The target is an ANR family transcriptional regulator from Serratia.

Target sequence: MSTLSDETPLDMSDALTPQARLRAVMQQAAQFERDGLFDDATLCWQRGAELSARENERHWCEARALLCQKRGLRGDDVYTR

Starting nanobody (VHH), numbered sequentially along the chain: QVQLQESGGGLEQAGDSLRLSCAASGLTSSNPTIGWFRQAPGKEREFVAYISTSDGSTYYTNSVKGRFTISRDNAKNTVYLQMNSLKPEDTAVYYCARILLPIPGVEVGDAAYWGQGTQVTVSS

Predicted structure:
């Protein structure tokens, strides 16, 4: 049984579930971090915190956002190195 | 960071065409994904279109598909929204923004670095 038991597959593949959206946001935030784009990573982790339904996920996203924010303020961003 | 400025808005008749421009400037080591959103009177801001920086693929909300075309001129750091077959329901302030999460089903919360907006009004 597909995840779209009553819907057309293509249109629903364009509509992420809240959990899938959170996973995508966290993956993107981590990628920004790996690329040294700390201002972007900060915003993306903050978005992850907004989407989190669980306290531990929200705290994780908030902690990563703060770390990235501090790195951006220190000038560690790849753009400013 | 990237700074965005929209231009090209105006008053048009239904069935007419209009092209919006989003000029990108600022210090960046990457080519940011830029998209368009719009906010009609009394409604929430909604996604319209974006163009992927990785492969140039375009994504559109269903209500504009086939009528609007998004494109990018890398030499000018400008993203365009060509709006054809305009309808009164296209009346809105149009905003460009950096798409932080360039996936299908982009929401307002997935975007940042918003431009100031440009008004498009379509009379019947």
């Amino acid at each position: 049984m597909s995840t779209l038991s009553d819907e057309t597959p293509l249109d629903m593949s364009d509509a992420l579930t809240p959990q899938a959206r959170l996973r995508a946001v966290m993956q993107q935030a981590a990628q920004f971090e790996r690329d040294g784009l700390f201002d972007d990573a900060t915003l993306c982790w903050q978005r992850g915190a907004e989407l989190s339904a669980r306290e531990n996920e929200r705290h994780w996203c908030e902690a990563r956002a703060l770390l990235c924010q501090k790195r951006g303020l220190r000038g560690d961003d790849v753009y400013t190195r | 960071q990237v700074q965005l400025q929209e231009s090209g808005g105006g008053l048009e008749q239904a069935g007419d065409s209009l092209r919006l421009s989003c000029a990108a400037s600022g210090l960046t080591s990457s080519n940011p994904t830029i998209g368009w959103f719009r906010q009609a009177p009394g409604k929430e801001r909604e996604f319209v279109a974006y163009i992927s920086t990785s492969d140039g693929s375009t994504y559109y909300t269903n209500s504009v598909k086939g009528r609007f075309t998004i494109s990018r001129d890398n030499a000018k750091n400008t993203v365009y929204l060509q709006m054809n077959s305009l309808k009164p329901e296209d009346t809105a302030v149009y905003y460009c923004a950096r798409i932080l999460l360039p996936i299908p089903g982009v929401e307002v919360g997935d975007a940042a670095y918003w431009g100031q907006g440009t008004q498009v009004t379509v009379s019947s």

All structures and effects described here are computed predictions, not experimental measurements.

The first variant changes Leu100 in the binder's CDR3, which rests against the target's Phe32, Asp40 and Leu43, to valine. The L100V binder is predicted to underperform its parent, the starting design, and is set aside. Valine keeps Leu43 and picks up Cys44 but loses Phe32 and Asp40, probably because it is too short to span this helical surface.

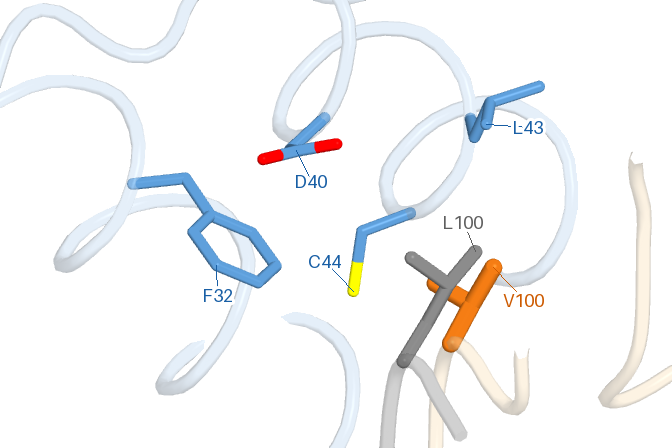
L100V with the target's Phe32, Asp40, Leu43 and Cys44 (old side chain gray, new side chain orange, target residues blue). Only one of the repeated predictions is pictured each time, with dashes for its possible hydrogen bonds; the discussion ignores those that don't recur across predictions.

R98S replaces a CDR3 arginine that forms a salt bridge with the target's Asp40. Carrying this change, the binder is expected to attach about as firmly as the parent, which is retained. Ser98 makes no lasting contact, and binder Gly109 loses its hydrogen bond to target Arg47. New packing by the binder's Leu101 and Ile103 may compensate, and the bridge appears dispensable here.

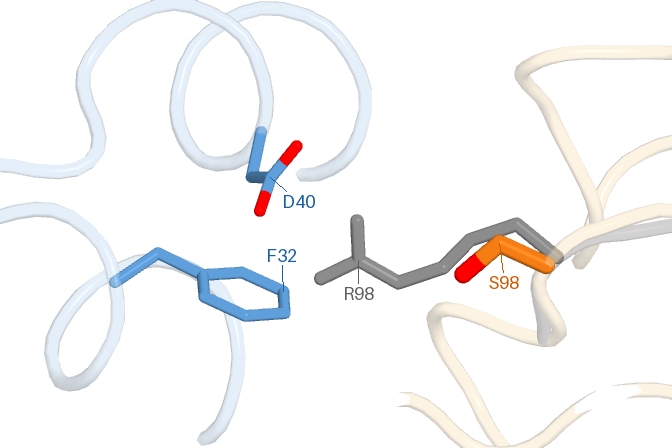
R98S with the target's Phe32 and Asp40.

G105P and E107K alter two CDR3 residues: Gly105 hydrogen-bonds through its backbone to target Arg21, and Glu107 forms salt bridges with Arg21 and Arg47. Of the two designs, neither is clearly the better predicted binder, so the parent stays. Pro105 and Lys107 only graze the arginines. The contacts do not explain why losing these bonds, and reversing a charge, costs so little.

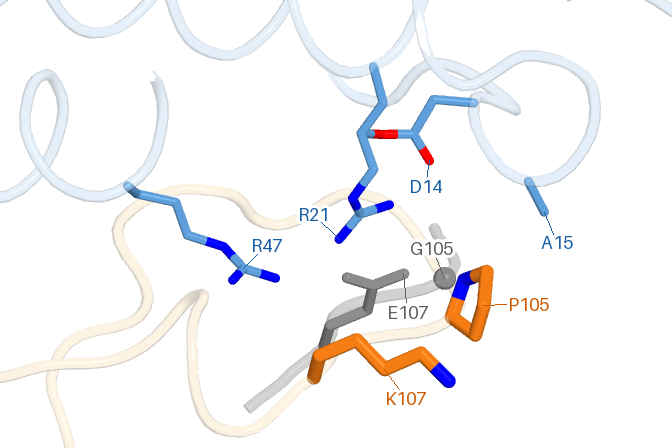
G105P and E107K with the target's Asp14, Ala15, Arg21 and Arg47.

T53L and Y59R fall in CDR2, where neither original residue has a persistent contact with the target. Following these changes, predicted binding is enhanced, and the variant becomes the parent. Leu53 remains out of contact, Arg59 comes just within reach of target Asp14, and binder Ile103 gains packing against Arg21. Attraction to the acidic loop residue is a plausible cause, although the two changes are not tested separately.

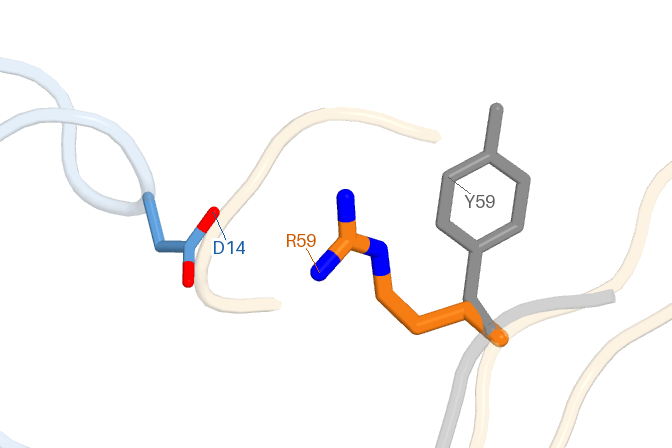
Y59R with the target's Asp14.

L101R and G105A return to CDR3. Leu101 lies against the target's Val25, Gln28, Cys44 and Arg47, while Gly105 makes its backbone hydrogen bond to Arg21. If the binder acquires both, the complex is predicted to be much less stable, and they are dropped. No reliable binding mode emerges. An arginine may be ill suited to a partly nonpolar site beside Arg47, but the alanine could also contribute.

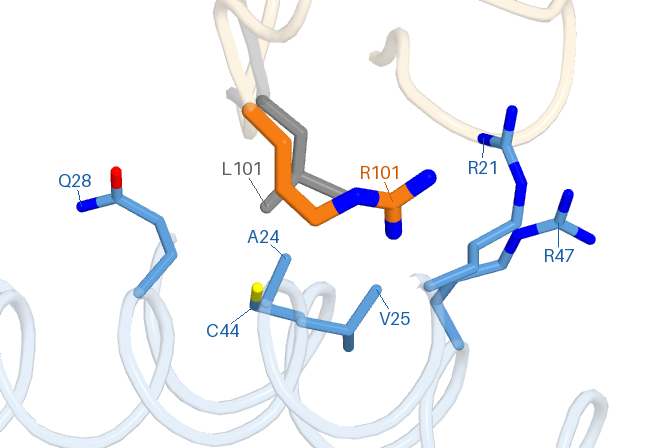
L101R with the target's Arg21, Ala24, Val25, Gln28, Cys44 and Arg47.

R98T and E107D change the binder's salt-bridge partners for target Asp40 and Arg47, respectively. This variant is predicted to fall far short of the parent and is not kept. It cannot be placed on the target with confidence. Since serine is tolerated at 98, suspicion falls on the shorter aspartate, though threonine need not behave like serine and the earlier Lys107 variant fares well without either Glu107 bridge.

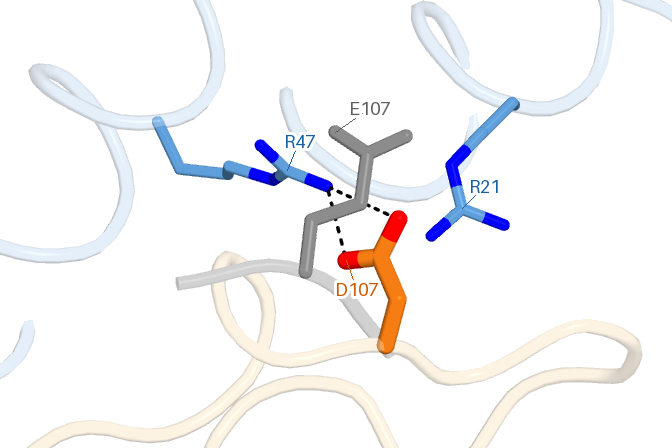
E107D with the target's Arg21 and Arg47.

T28K changes a CDR1 threonine lying against the target's Leu37 and Tyr79, and A112L enlarges a CDR3 alanine that only brushes Leu43. With both, the binder is expected to attach more firmly, and it becomes the parent. Lys28 keeps the threonine's contacts and adds a salt bridge to Asp77, while Leu112 covers Phe32 and Leu43. The binder repositions, with its Leu100 moving from those two residues to Val25, Cys44 and Arg47. The new charge pair and the added nonpolar packing may both help.

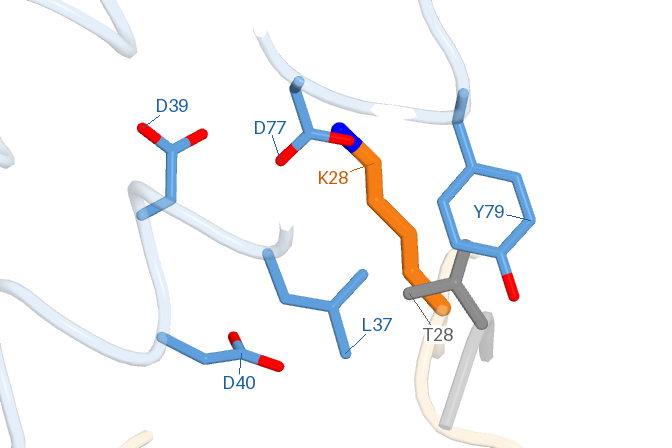
T28K with the target's Leu37, Asp39, Asp40, Asp77 and Tyr79.

L101F and D110N involve two CDR3 residues: Leu101, now against the target's Ala24 and Gln28, and Asp110, which bridges to Arg21 and Arg47. Between parent and variant, the parent is by far the better predicted binder and is retained. The variant has no dependable modelled placement. The aromatic ring may crowd the helix, and asparagine lacks the charge that complements the arginines, so either could be responsible.

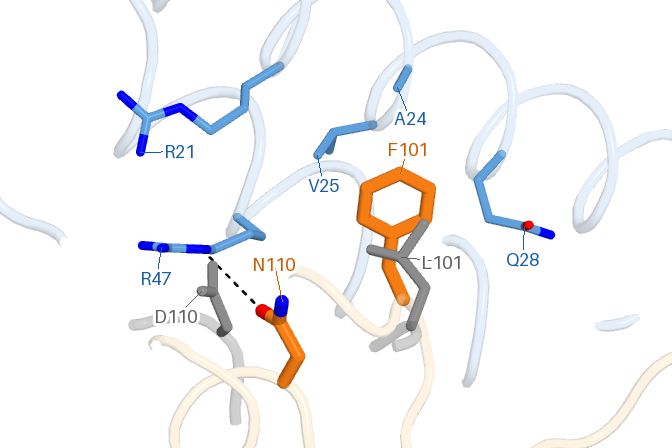
L101F and D110N with the target's Arg21, Ala24, Val25, Gln28 and Arg47.

P104L and L112F also lie in CDR3. Pro104 contacts the target's Asp14 and Leu16 and hydrogen-bonds through its backbone to Arg21, while Leu112 covers Phe32 and Leu43. With these changes, predicted binding is sharply reduced, and the parent stands. The binder shifts: Leu104 keeps the hydrogen bond but leaves the target loop for Arg21 and Ala24, and Phe112 holds only Leu43. Loss of proline's rigidity or the bulk of the new ring could underlie the poorer fit.

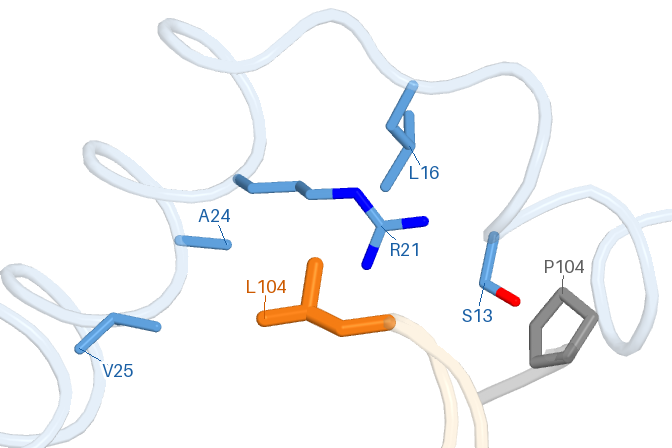
P104L, with the parent laid onto the variant's pose, and the target's Ser13, Leu16, Arg21, Ala24 and Val25.

Y113L replaces a CDR3 tyrosine that hydrogen-bonds to target Asp40 and leans on Leu43. Given this change, the modelled complex is far less stable, and tyrosine is kept. Leu113 maintains neither contact. The site seems to need both the reach of the ring and its hydroxyl, which hydrophobicity alone cannot replace.

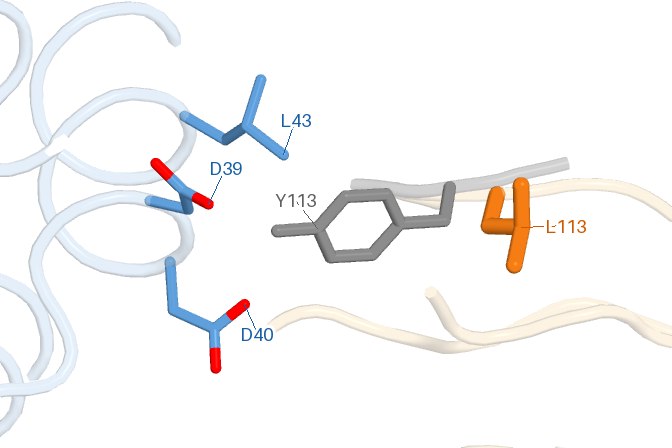
Y113L with the target's Asp39, Asp40 and Leu43.

L101I swaps the binder leucine against the target's Ala24 and Gln28 for its isomer. The variant is predicted to underperform the parent by a wide margin and is discarded. Ile101 sits against Val25, Cys44 and Arg47, while binder Leu100 leaves those residues for Phe32, Asp40 and Leu43 as the pose shifts. Branching next to the backbone probably disturbs how the loop seats, suggesting that shape matters at 101 even when size is unchanged.

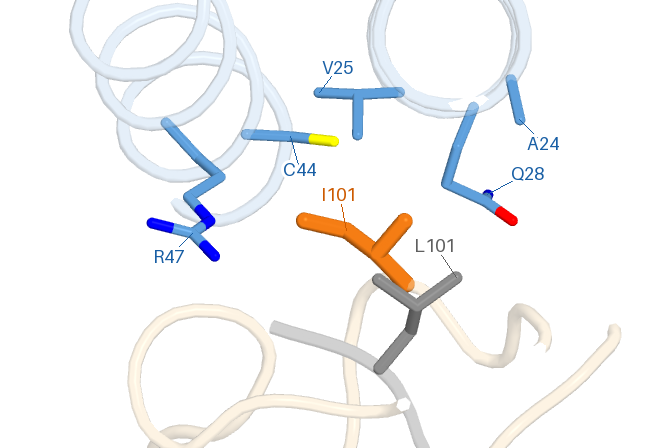
L101I with the target's Ala24, Val25, Gln28, Cys44 and Arg47.

I103M changes a CDR3 isoleucine that touches Leu16 in a target loop. Carrying methionine, the binder is expected to hold the target more firmly, and this variant becomes the parent. Met103 gives up Leu16 and makes only slight contact with Arg21, so the contacts do not account for the gain. A flexible, unbranched side chain may simply be easier to accommodate.

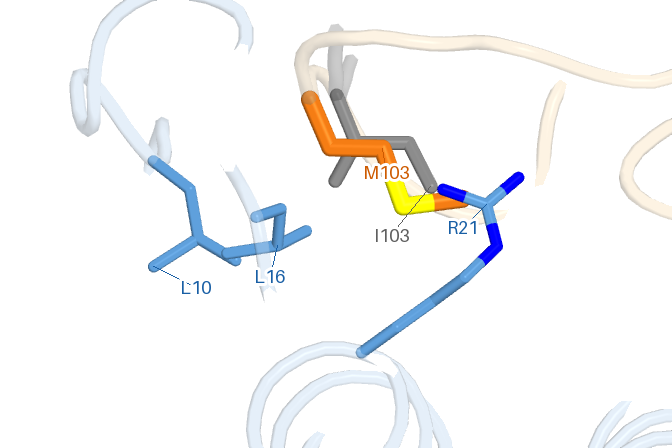
I103M with the target's Leu10, Leu16 and Arg21.

E107D and Y113K alter the binder's Glu107, which pairs with target Arg21 and Arg47, and Tyr113, which engages Asp40 and Leu43. Of the two designs, the parent is predicted to bind much better and remains in place. In a shifted pose, Asp107 bridges only to Arg47, and Lys113 forms no lasting contact despite its potential to pair with Asp40. Both the shorter acid and the missing tyrosine are likely liabilities.

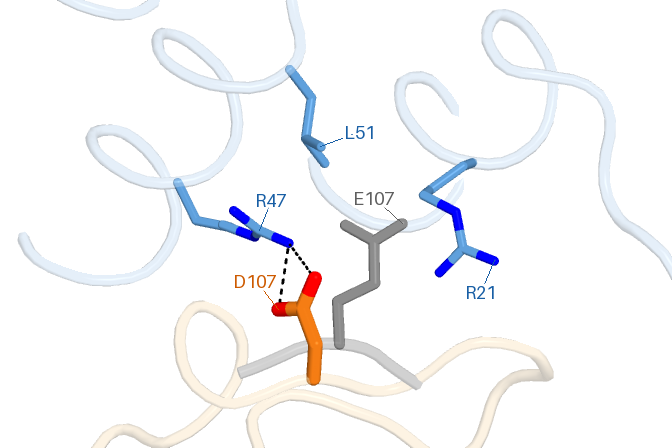
E107D with the target's Arg21, Arg47 and Leu51.

D55L changes a CDR2 residue with no regular target contact, and P104V replaces the proline that meets target Asp14, Leu16 and Arg21. Following these changes, computed binding is greatly reduced, and neither is adopted. Leu55 stays out of contact, and the binder moves so that Val104 touches Ala15 while keeping the backbone bond to Arg21. As with leucine at 104, the Asp14 and Leu16 contacts vanish, which points to the proline without isolating it.

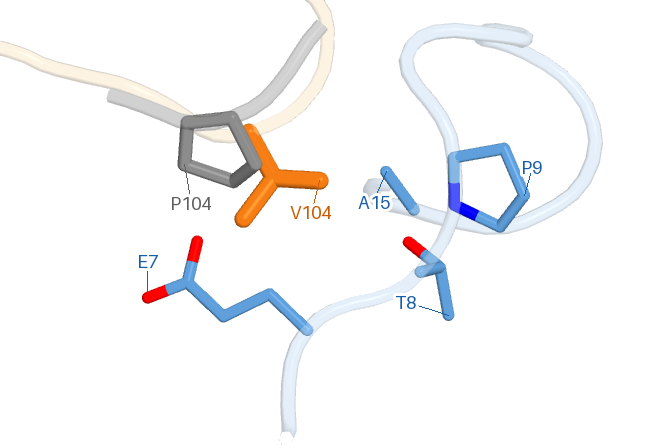
P104V, with the parent laid onto the variant's pose, and the target's Glu7, Thr8, Pro9 and Ala15.

D55G alters the same CDR2 position, while G109F replaces a CDR3 glycine whose backbone hydrogen-bonds to target Arg47. Should the binder acquire both, the complex is expected to be much less stable, so the parent is kept. No convincing arrangement of the two proteins is found. There may be no room for a ring this close to Arg47, though an indirect effect of losing Asp55 cannot be excluded.

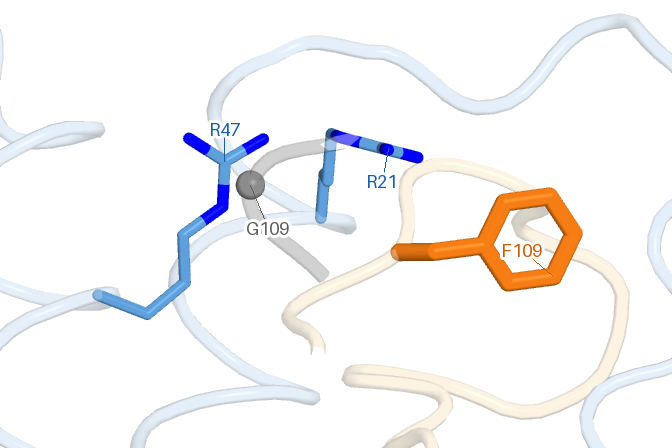
G109F, with the variant laid onto the parent's pose, and the target's Arg21 and Arg47.

K28T restores the original CDR1 threonine in place of the lysine that engages target Asp77 and Tyr79, and M103P replaces the methionine that skims Arg21. This binder is predicted to perform far below the parent and is not carried forward. Thr28 contacts Tyr79 and adds a backbone hydrogen bond to it, but the Asp77 bridge is gone. Pro103 meets target Met12 in an altered pose. The lost charge pair and a stiffened CDR3 are both possible causes.

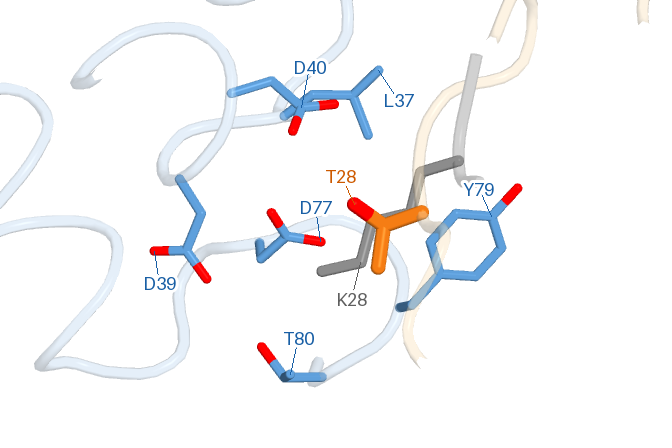
K28T with the target's Leu37, Asp39, Asp40, Asp77, Tyr79 and Thr80.

E107I puts a nonpolar residue in place of the binder glutamate that bridges to target Arg21 and Arg47. With isoleucine, the binder is expected to attach far less firmly, and glutamate stays. Ile107 scarcely reaches either arginine. Lost salt bridges are probably only part of the reason, since lysine is tolerated alongside G105P in the starting design. A long, flexible, polar side chain may also matter.

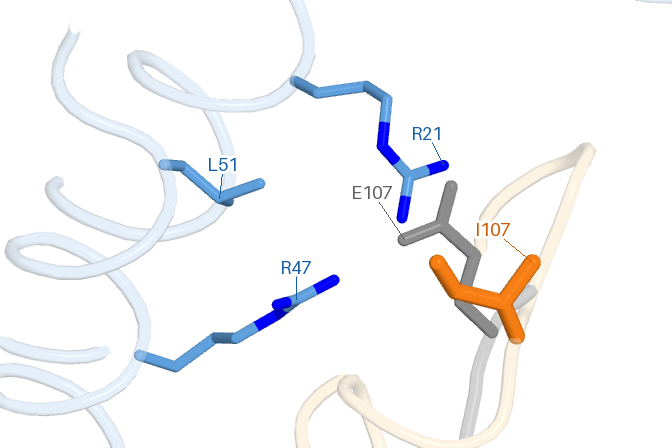
E107I with the target's Arg21, Arg47 and Leu51.

S30Y enlarges a CDR1 serine that has no sustained contact with the target. Neither parent nor variant is clearly the better predicted binder, and the parent is retained. Tyr30 also fails to engage the target, so the added ring appears to have little to act on.

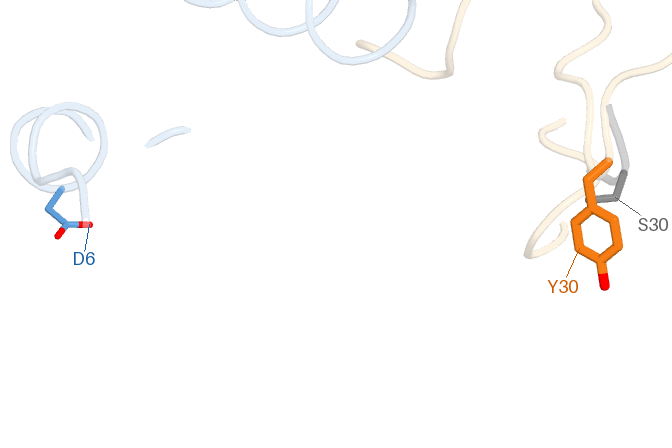
S30Y with the target's Asp6.

The best design overall carries T28K, T53L, Y59R, I103M and A112L. It is predicted to bind far better than the starting nanobody, with a confidently modelled interface.

Final sequence: QVQLQESGGGLEQAGDSLRLSCAASGLKSSNPTIGWFRQAPGKEREFVAYISLSDGSTRYTNSVKGRFTISRDNAKNTVYLQMNSLKPEDTAVYYCARILLPMPGVEVGDALYWGQGTQVTVSS

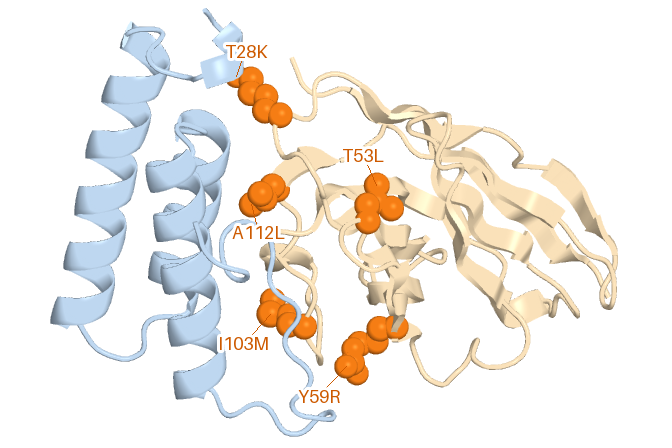
The final complex, with the target pale blue, the binder pale orange and the side chains that differ from the start as orange spheres.

The predictions favor a binder whose CDR3 combines charge complementarity with closely fitted packing. The target's Arg21 and Arg47 are best met by the binder's Glu107 and Asp110, supported by backbone hydrogen bonds from Pro104, Gly105 and Gly109. The neighboring helical surface favors leucines: Leu100 against Val25, Cys44 and Arg47, Leu101 against Gln28, and Leu112 against Phe32 and Leu43. Tyr113 supplies a ring for Leu43 and a hydroxyl for Asp40. At the edges, the favored design offers positive charges to acidic target loops, Lys28 to Asp77 and Arg59 to Asp14, where a salt bridge forms in the final model. Methionine is preferred to isoleucine at 103 for unclear reasons, while binder positions 30 and 98 each tolerate at least one very different residue.

The predictions argue most directly against valine at 100, isoleucine at 101 or 107, and leucine at 113. With less certainty, because these changes come in pairs, they also discourage shortening Glu107, neutralizing Asp110, replacing Pro104 or Asp55, and putting bulkier side chains at 101, 109 or 112.